Designing a nanobody against a bacterial polymerase beta nucleotidyltransferase domain protein

The site on this bacterial polymerase beta nucleotidyltransferase domain-containing protein posed a problem of mixed chemistry. It was mostly helical, with nonpolar side chains lying among acidic and basic ones, so a binder had to cover greasy surface without stranding the charges beside it. All structures and binding outcomes described here were computed, and none rests on an experimental measurement.

Target sequence: MDVDVQTEKKMKDQIIQIATQYHLQVIYAFGSRAKDALDLIEGRIECLTSTSSDLDIGVKPERPLTVEEKVEIAIFFEDLFNVPRVDVVVIPEAPIFLALEIVTGEILYKQDATYEAEYQLYIMRRAAELIPYERVKQEMILGL

Starting nanobody: EVQLVESGGGLVQAGGSLRLSCVASGIDFSRSFLAWYRQPPGNERDWVATIYRDLTDYADSVKGRFTVSRDNAKNTLYLQMNSLEPEDTATYYCWDVKTMIWGQGTLVTVSS

Predicted structure:
Amino acid sequence: MDVDVQTEKKMKDQIIQIATQYHLQVIYAFGSRAKDALDLIEGRIECLTSTSSDLDIGVKPERPLTVEEKVEIAIFFEDLFNVPRVDVVVIPEAPIFLALEIVTGEILYKQDATYEAEYQLYIMRRAAELIPYERVKQEMILGL
Amino acid sequence: EVQLVESGGGLVQAGGSLRLSCVASGIDFSRSFLAWYRQPPGNERDWVATIYRDLTDYADSVKGRFTVSRDNAKNTLYLQMNSLEPEDTATYYCWDVKTMIWGQGTLVTVSS
């Protein structure tokens, strides 16, 4: 097994291990570095480029995470991706439009494919129903 | 600059069909979360349909009658409306989640 294939398998196994340890049902990468993170895990690139941009990770746990658990997950992904900082967002705790951005990102892990698809649709439906109210709020703030 | 331009509205008899278009510029269309909304006369805007990649969802009132689709090469979002009813009368808007920009709308009137 060459080094790239063995490294790819190790990364995927490590993601499965962290998801199992913290009971994470889905893990997404979102934001500007999401595609690069997926490409690294899939073996399409060998490393992430150096940059000042944070890597953004969203998780859907079965139960609330403690602050300590969130920090541990962030450190895990910092080490896995060899980046200086990972921001971890717990999707149920996020504002709905941030939750939408997260679930429309790149899927790094899903415990169950049907559940992941249903969760995406749930967030999309919730966000879509609230868009008219968010626009009115923004117009009021901006004086439009 | 981001712009969304709806077209294809008009007068149609109940039971008829109409296809709306929304041409987008200034956005990464293939990766956008896009939606159709409608505002009946004297009422608030209501969500109609959403598309992201291969995923679609519909309001209960239009499910089975309306189909949302997109053409990434033309940066165009579509709404195919079949079996139209008078209560479908509204100004129809497209919306992009990332920019939070609305188009100017296109009026659909369904006569009985």

Residues are numbered sequentially along each chain, not by an antibody scheme. Each design made a single edit to the nanobody and was compared with the working design, the best one up to that point.

The first edit was Y52→H in CDR2. The starting nanobody could not be placed on the target with confidence, so Y52 had no contacts to assign. Predicted binding was improved, and this became the working design. H52 lay against the target's T104 and M124. A compact ring able to hydrogen bond may have suited this partly polar spot better than the longer tyrosine, though there was no reliable starting complex to compare.

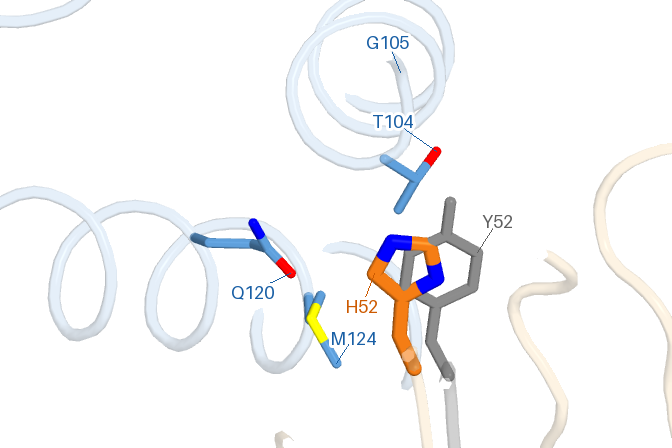
Y52→H near target residues T104, G105, Q120 and M124, with the old side chain gray, the new one orange and the target's residues blue. In every panel, a dashed line is a polar contact in that particular model; the discussion ignores those that don't recur across predictions.

D57→L, also in CDR2, replaced an aspartate that formed a salt bridge with the target's R125. The edit was predicted to be severely damaging and was dropped. The model no longer settled on a credible complex. Leucine offers nothing to an arginine's positive charge, which suggested that the ion pair had helped to locate the nanobody.

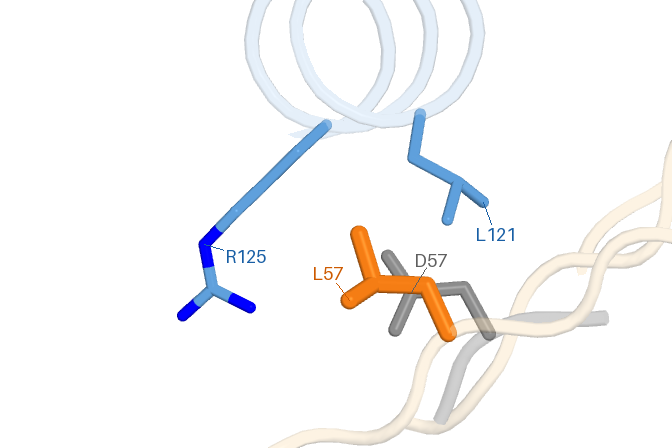
D57→L shown with target residues L121 and R125.

L55→R changed a CDR2 leucine that rested on the target's Q120 and L121. This design was predicted to bind more tightly, and R55 joined H52 in the working design. The arginine formed a salt bridge with the target's E116, hydrogen bonded to Q120 and lay along A117 and Q120. It also came near the like charge of the target's K110, and the nanobody's R53 lost a hydrogen bond to the backbone of target G105. The new polar contacts apparently outweighed those costs, with arginine's long stem still supplying some packing.

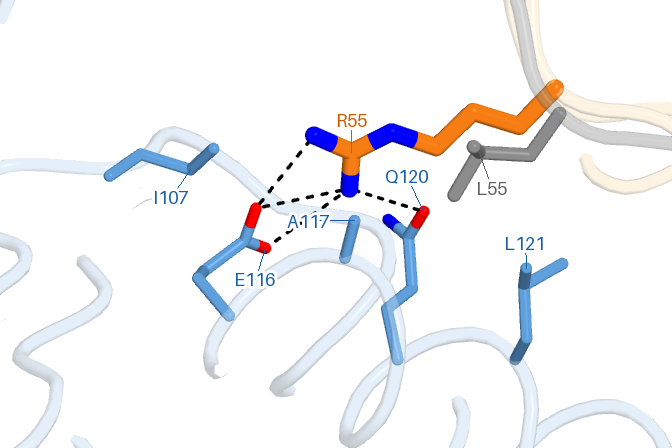
L55→R among target residues I107, E116, A117, Q120 and L121.

H52→W enlarged the ring at position 52, where histidine was now hydrogen bonding to the backbone of target T104 and contacting T104 and M124. The design scored below the working design, so histidine stayed. Tryptophan touched both residues and Q120 as well, but the backbone hydrogen bond was gone, and the nanobody's F33 no longer met T104. The extra bulk probably disturbed a close fit that it could not replace.

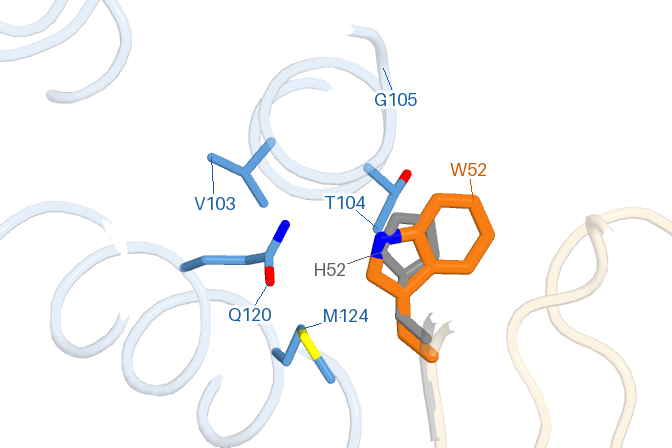
H52→W beside target residues V103, T104, G105, Q120 and M124.

R55→T put a short polar side chain in place of the arginine that engaged the target's E116, A117 and Q120. Predicted binding was reduced, and the edit was discarded. Threonine only grazed Q120, L121 and M124, although the nanobody's D57 gained contact with L121. It seemed too short to span the gap, and it had no charge to offer E116.

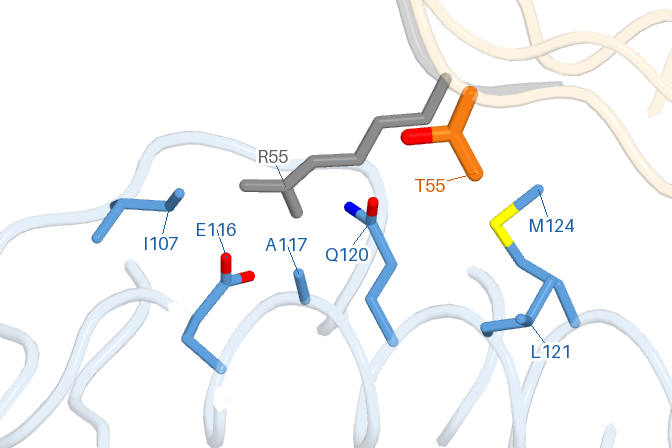
R55→T with target residues I107, E116, A117, Q120, L121 and M124.

R55→F exchanged the same arginine, with its salt bridge to E116 and hydrogen bond to Q120, for an aromatic ring. The result scored far below the working design and was set aside. Phenylalanine sat against the target's A117 and L121 and made neither polar contact. Nonpolar packing appeared to be a poor substitute here, and a rigid ring may also have been awkward to accommodate.

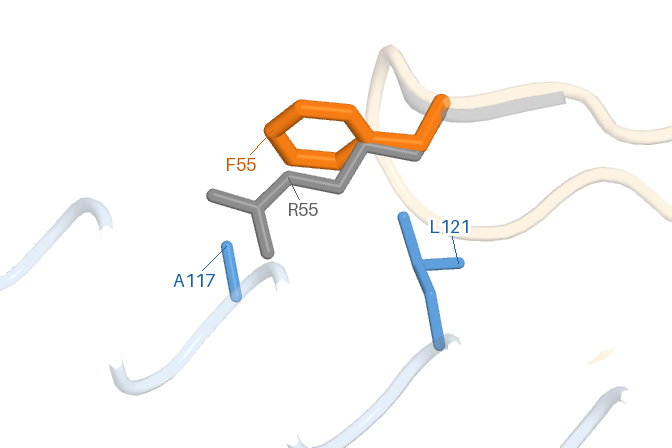
R55→F near target residues A117 and L121, with the old binder laid onto the new pose.

D57→F placed a large nonpolar ring where aspartate paired with the target's R125. Predicted binding was sharply reduced, and D57 was retained. No dependable binding arrangement emerged. An aromatic ring can stack against arginine, but nothing suggested that this made up for the missing negative charge.

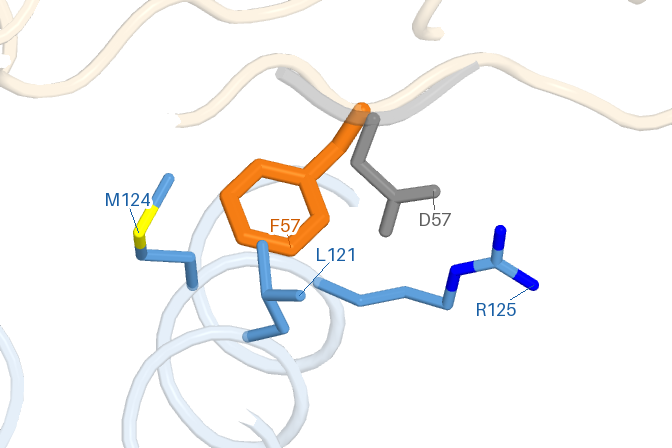
D57→F with target residues L121, M124 and R125, the variant laid onto the earlier design's pose.

H52→P removed the imidazole that contacted the target's T104 and M124 and bonded to the T104 backbone. This was predicted to be highly damaging, and the working design stood. The nanobody's position on the target became uncertain. Proline cannot donate a hydrogen bond and it constrains the backbone, so it may have both removed the contact and bent CDR2.

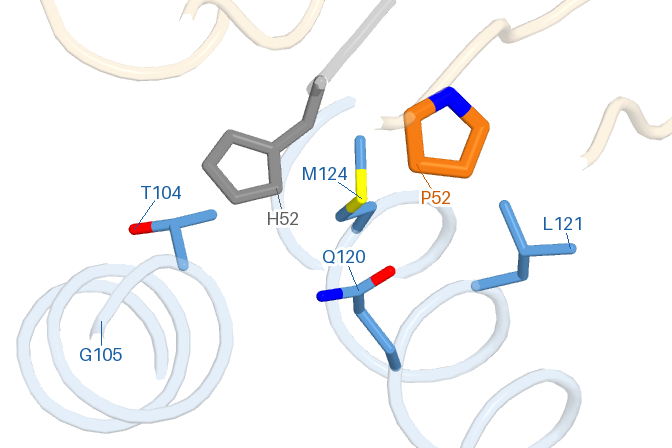
H52→P near target residues T104, G105, Q120, L121 and M124.

Y58→M altered a CDR2 residue that hydrogen bonded to the target's R125 through its own backbone. Predicted binding was essentially unchanged, and the edit was not carried forward. M58 made the same bond, and the nanobody's D60 gained a salt bridge with R125 that brought no clear benefit. A contact made by the main chain probably depended little on which side chain was attached.

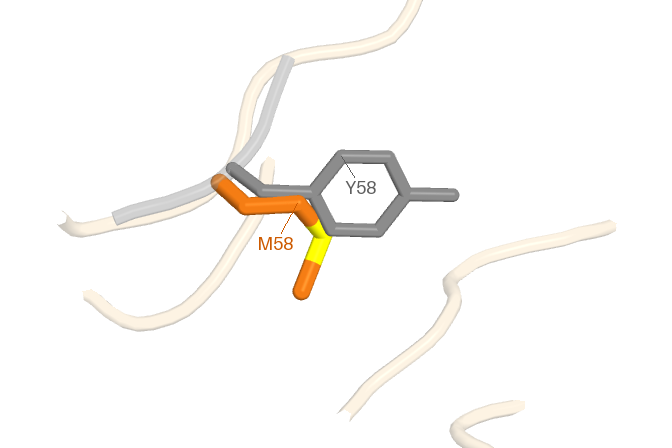
Y58→M, with no target residue close enough to be drawn.

D57→N kept nearly the shape of the aspartate that bridged to the target's R125, but made it neutral. The design was predicted to bind much more weakly and was rejected. Once again the complex could not be modelled with confidence. Because asparagine is so close to aspartate in size, this was better evidence than leucine or phenylalanine had given that the charge itself mattered.

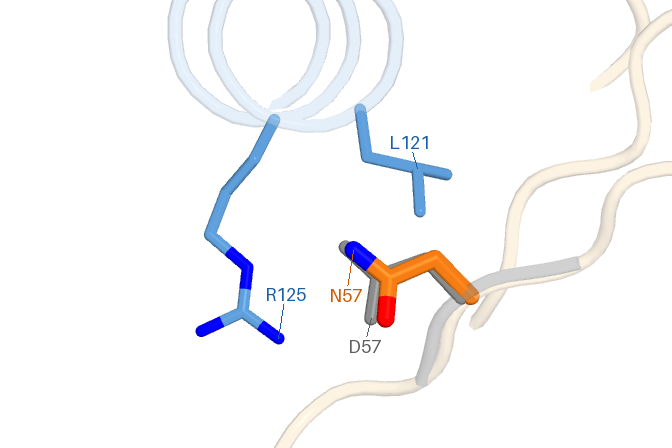
D57→N with target residues L121 and R125, the variant laid onto the earlier design's pose.

R55→K substituted another long, positive side chain for the arginine contacting the target's E116, A117 and Q120. It scored below the working design, which kept R55. Lysine preserved the salt bridge with E116 and both the hydrogen bond and the packing with Q120, but lost A117. Charge alone therefore seemed insufficient, and arginine's broad, flat guanidinium group may have fitted the helix surface better.

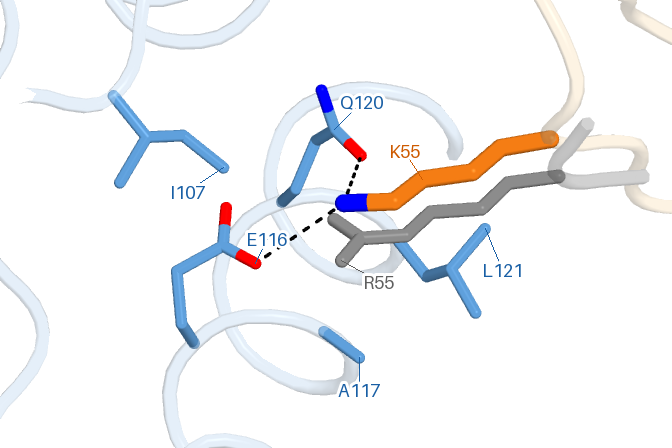
R55→K among target residues I107, E116, A117, Q120 and L121.

R55→I set a branched hydrocarbon where arginine made its polar contacts with the target's E116 and Q120. The model predicted weaker binding, and the edit was not kept. Isoleucine contacted A117 and L121, and the changes spread well beyond it. The nanobody's W47 gained contact with target E129, while its Y37 lost I131, its W102 lost R135, and its R53 lost a salt bridge with E106. The whole nanobody appeared to have shifted, so the cost could not be assigned to local contacts alone.

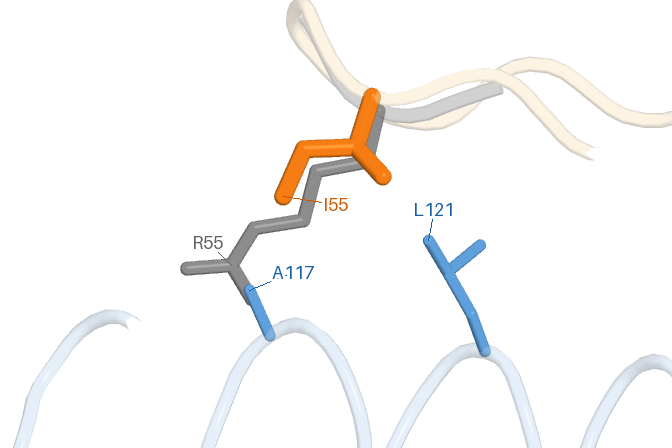
R55→I near target residues A117 and L121, with the old binder laid onto the new pose.

V97→D introduced a negative charge in CDR3, where valine lay against the target's L100. The edit was predicted to be strongly advantageous, and D97 entered the working design alongside H52 and R55. The aspartate only brushed the target's T104 and showed no salt bridge or hydrogen bond to the target. These contacts did not explain the gain. An effect on loop shape or overall charge was possible, but remained conjecture.

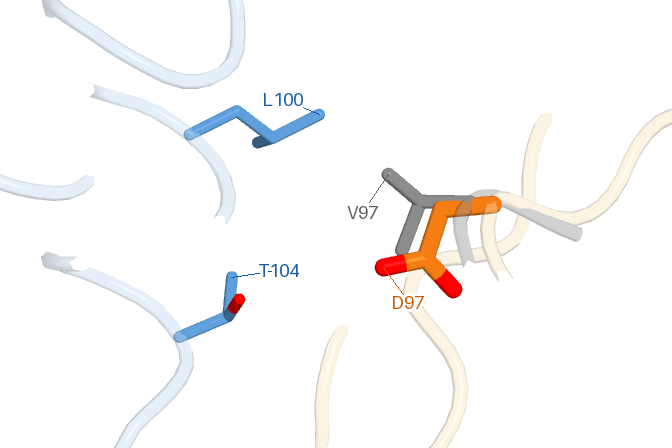
V97→D with target residues L100 and T104.

R55→H was made with D97 in place, when arginine still contacted the target's E116, A117 and Q120 but was no longer close to K110. Predicted binding was greatly reduced, and arginine remained. Histidine hydrogen bonded to Q120 and touched A117 and L121, and the nanobody's R53 regained its bond to the backbone of target G105. The salt bridge with E116 was lost, probably because histidine is shorter and mostly neutral. Threonine and isoleucine had also lost it at less cost, so ring shape may have added to the penalty, as with phenylalanine.

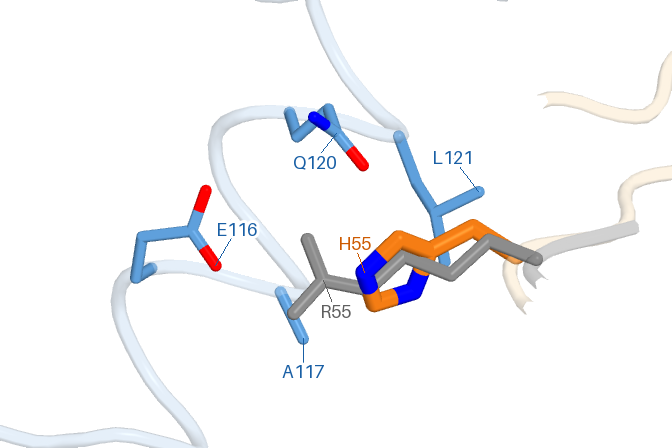
R55→H beside target residues E116, A117, Q120 and L121.

T56→R changed a CDR2 threonine that made only glancing contact with the target's L121. The edit was predicted to be tolerated, with no clear gain, and was not adopted. R56 touched L121 just as lightly, while the neighboring R55 again came near the target's K110. Position 56 seemed to point largely away from the interface, leaving the new charge without a partner.

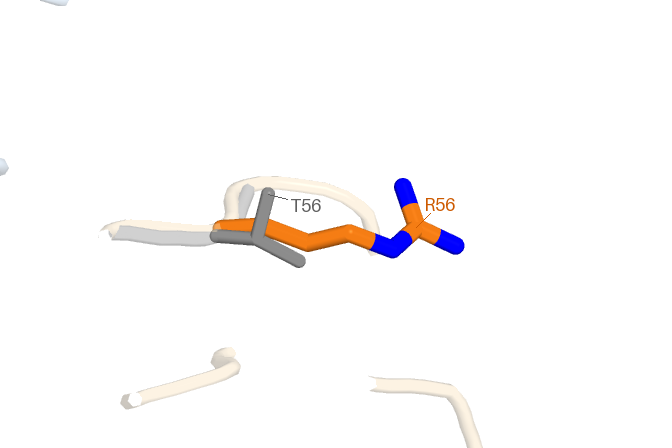
T56→R, with no target residue near enough to be drawn.

The best design overall carried Y52→H, L55→R and V97→D. It scored far above the starting nanobody, and its interface was predicted with confidence.

Final nanobody: EVQLVESGGGLVQAGGSLRLSCVASGIDFSRSFLAWYRQPPGNERDWVATIHRDRTDYADSVKGRFTVSRDNAKNTLYLQMNSLEPEDTATYYCWDDKTMIWGQGTLVTVSS

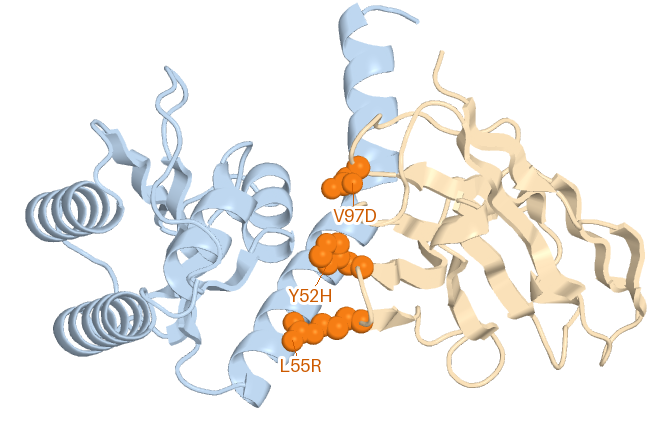
The whole final complex, with the target pale blue, the binder pale orange and the side chains that differ from the start as orange spheres.

Against this target, the predictions favored a CDR2 that matched specific charges and hydrogen bond partners. Position 57 needed its aspartate opposite target R125, and even a neutral look-alike fared badly. Position 55 did best with arginine, which reached E116, bonded to Q120 and covered A117. Position 52 preferred histidine, compact and able to bond to the T104 backbone. In CDR3, aspartate was strongly favored over valine at 97 for reasons that remained unclear. Positions 56 and 58 each accepted the substitution tried.

The rest of the modelled interface was never edited, so its importance was untested. The nanobody's R31 and R53 paired with target E106, and its F33 covered L100, T104 and M124. Its aromatic Y37, W47, W95 and W102 lay along the target helix from R125 to R135, mainly around A128 and I131, with Y37 also bonding to the A128 backbone. The predictions argued against neutralizing position 57, against tryptophan or proline at 52, and against short, nonpolar or, above all, ring-bearing side chains at 55.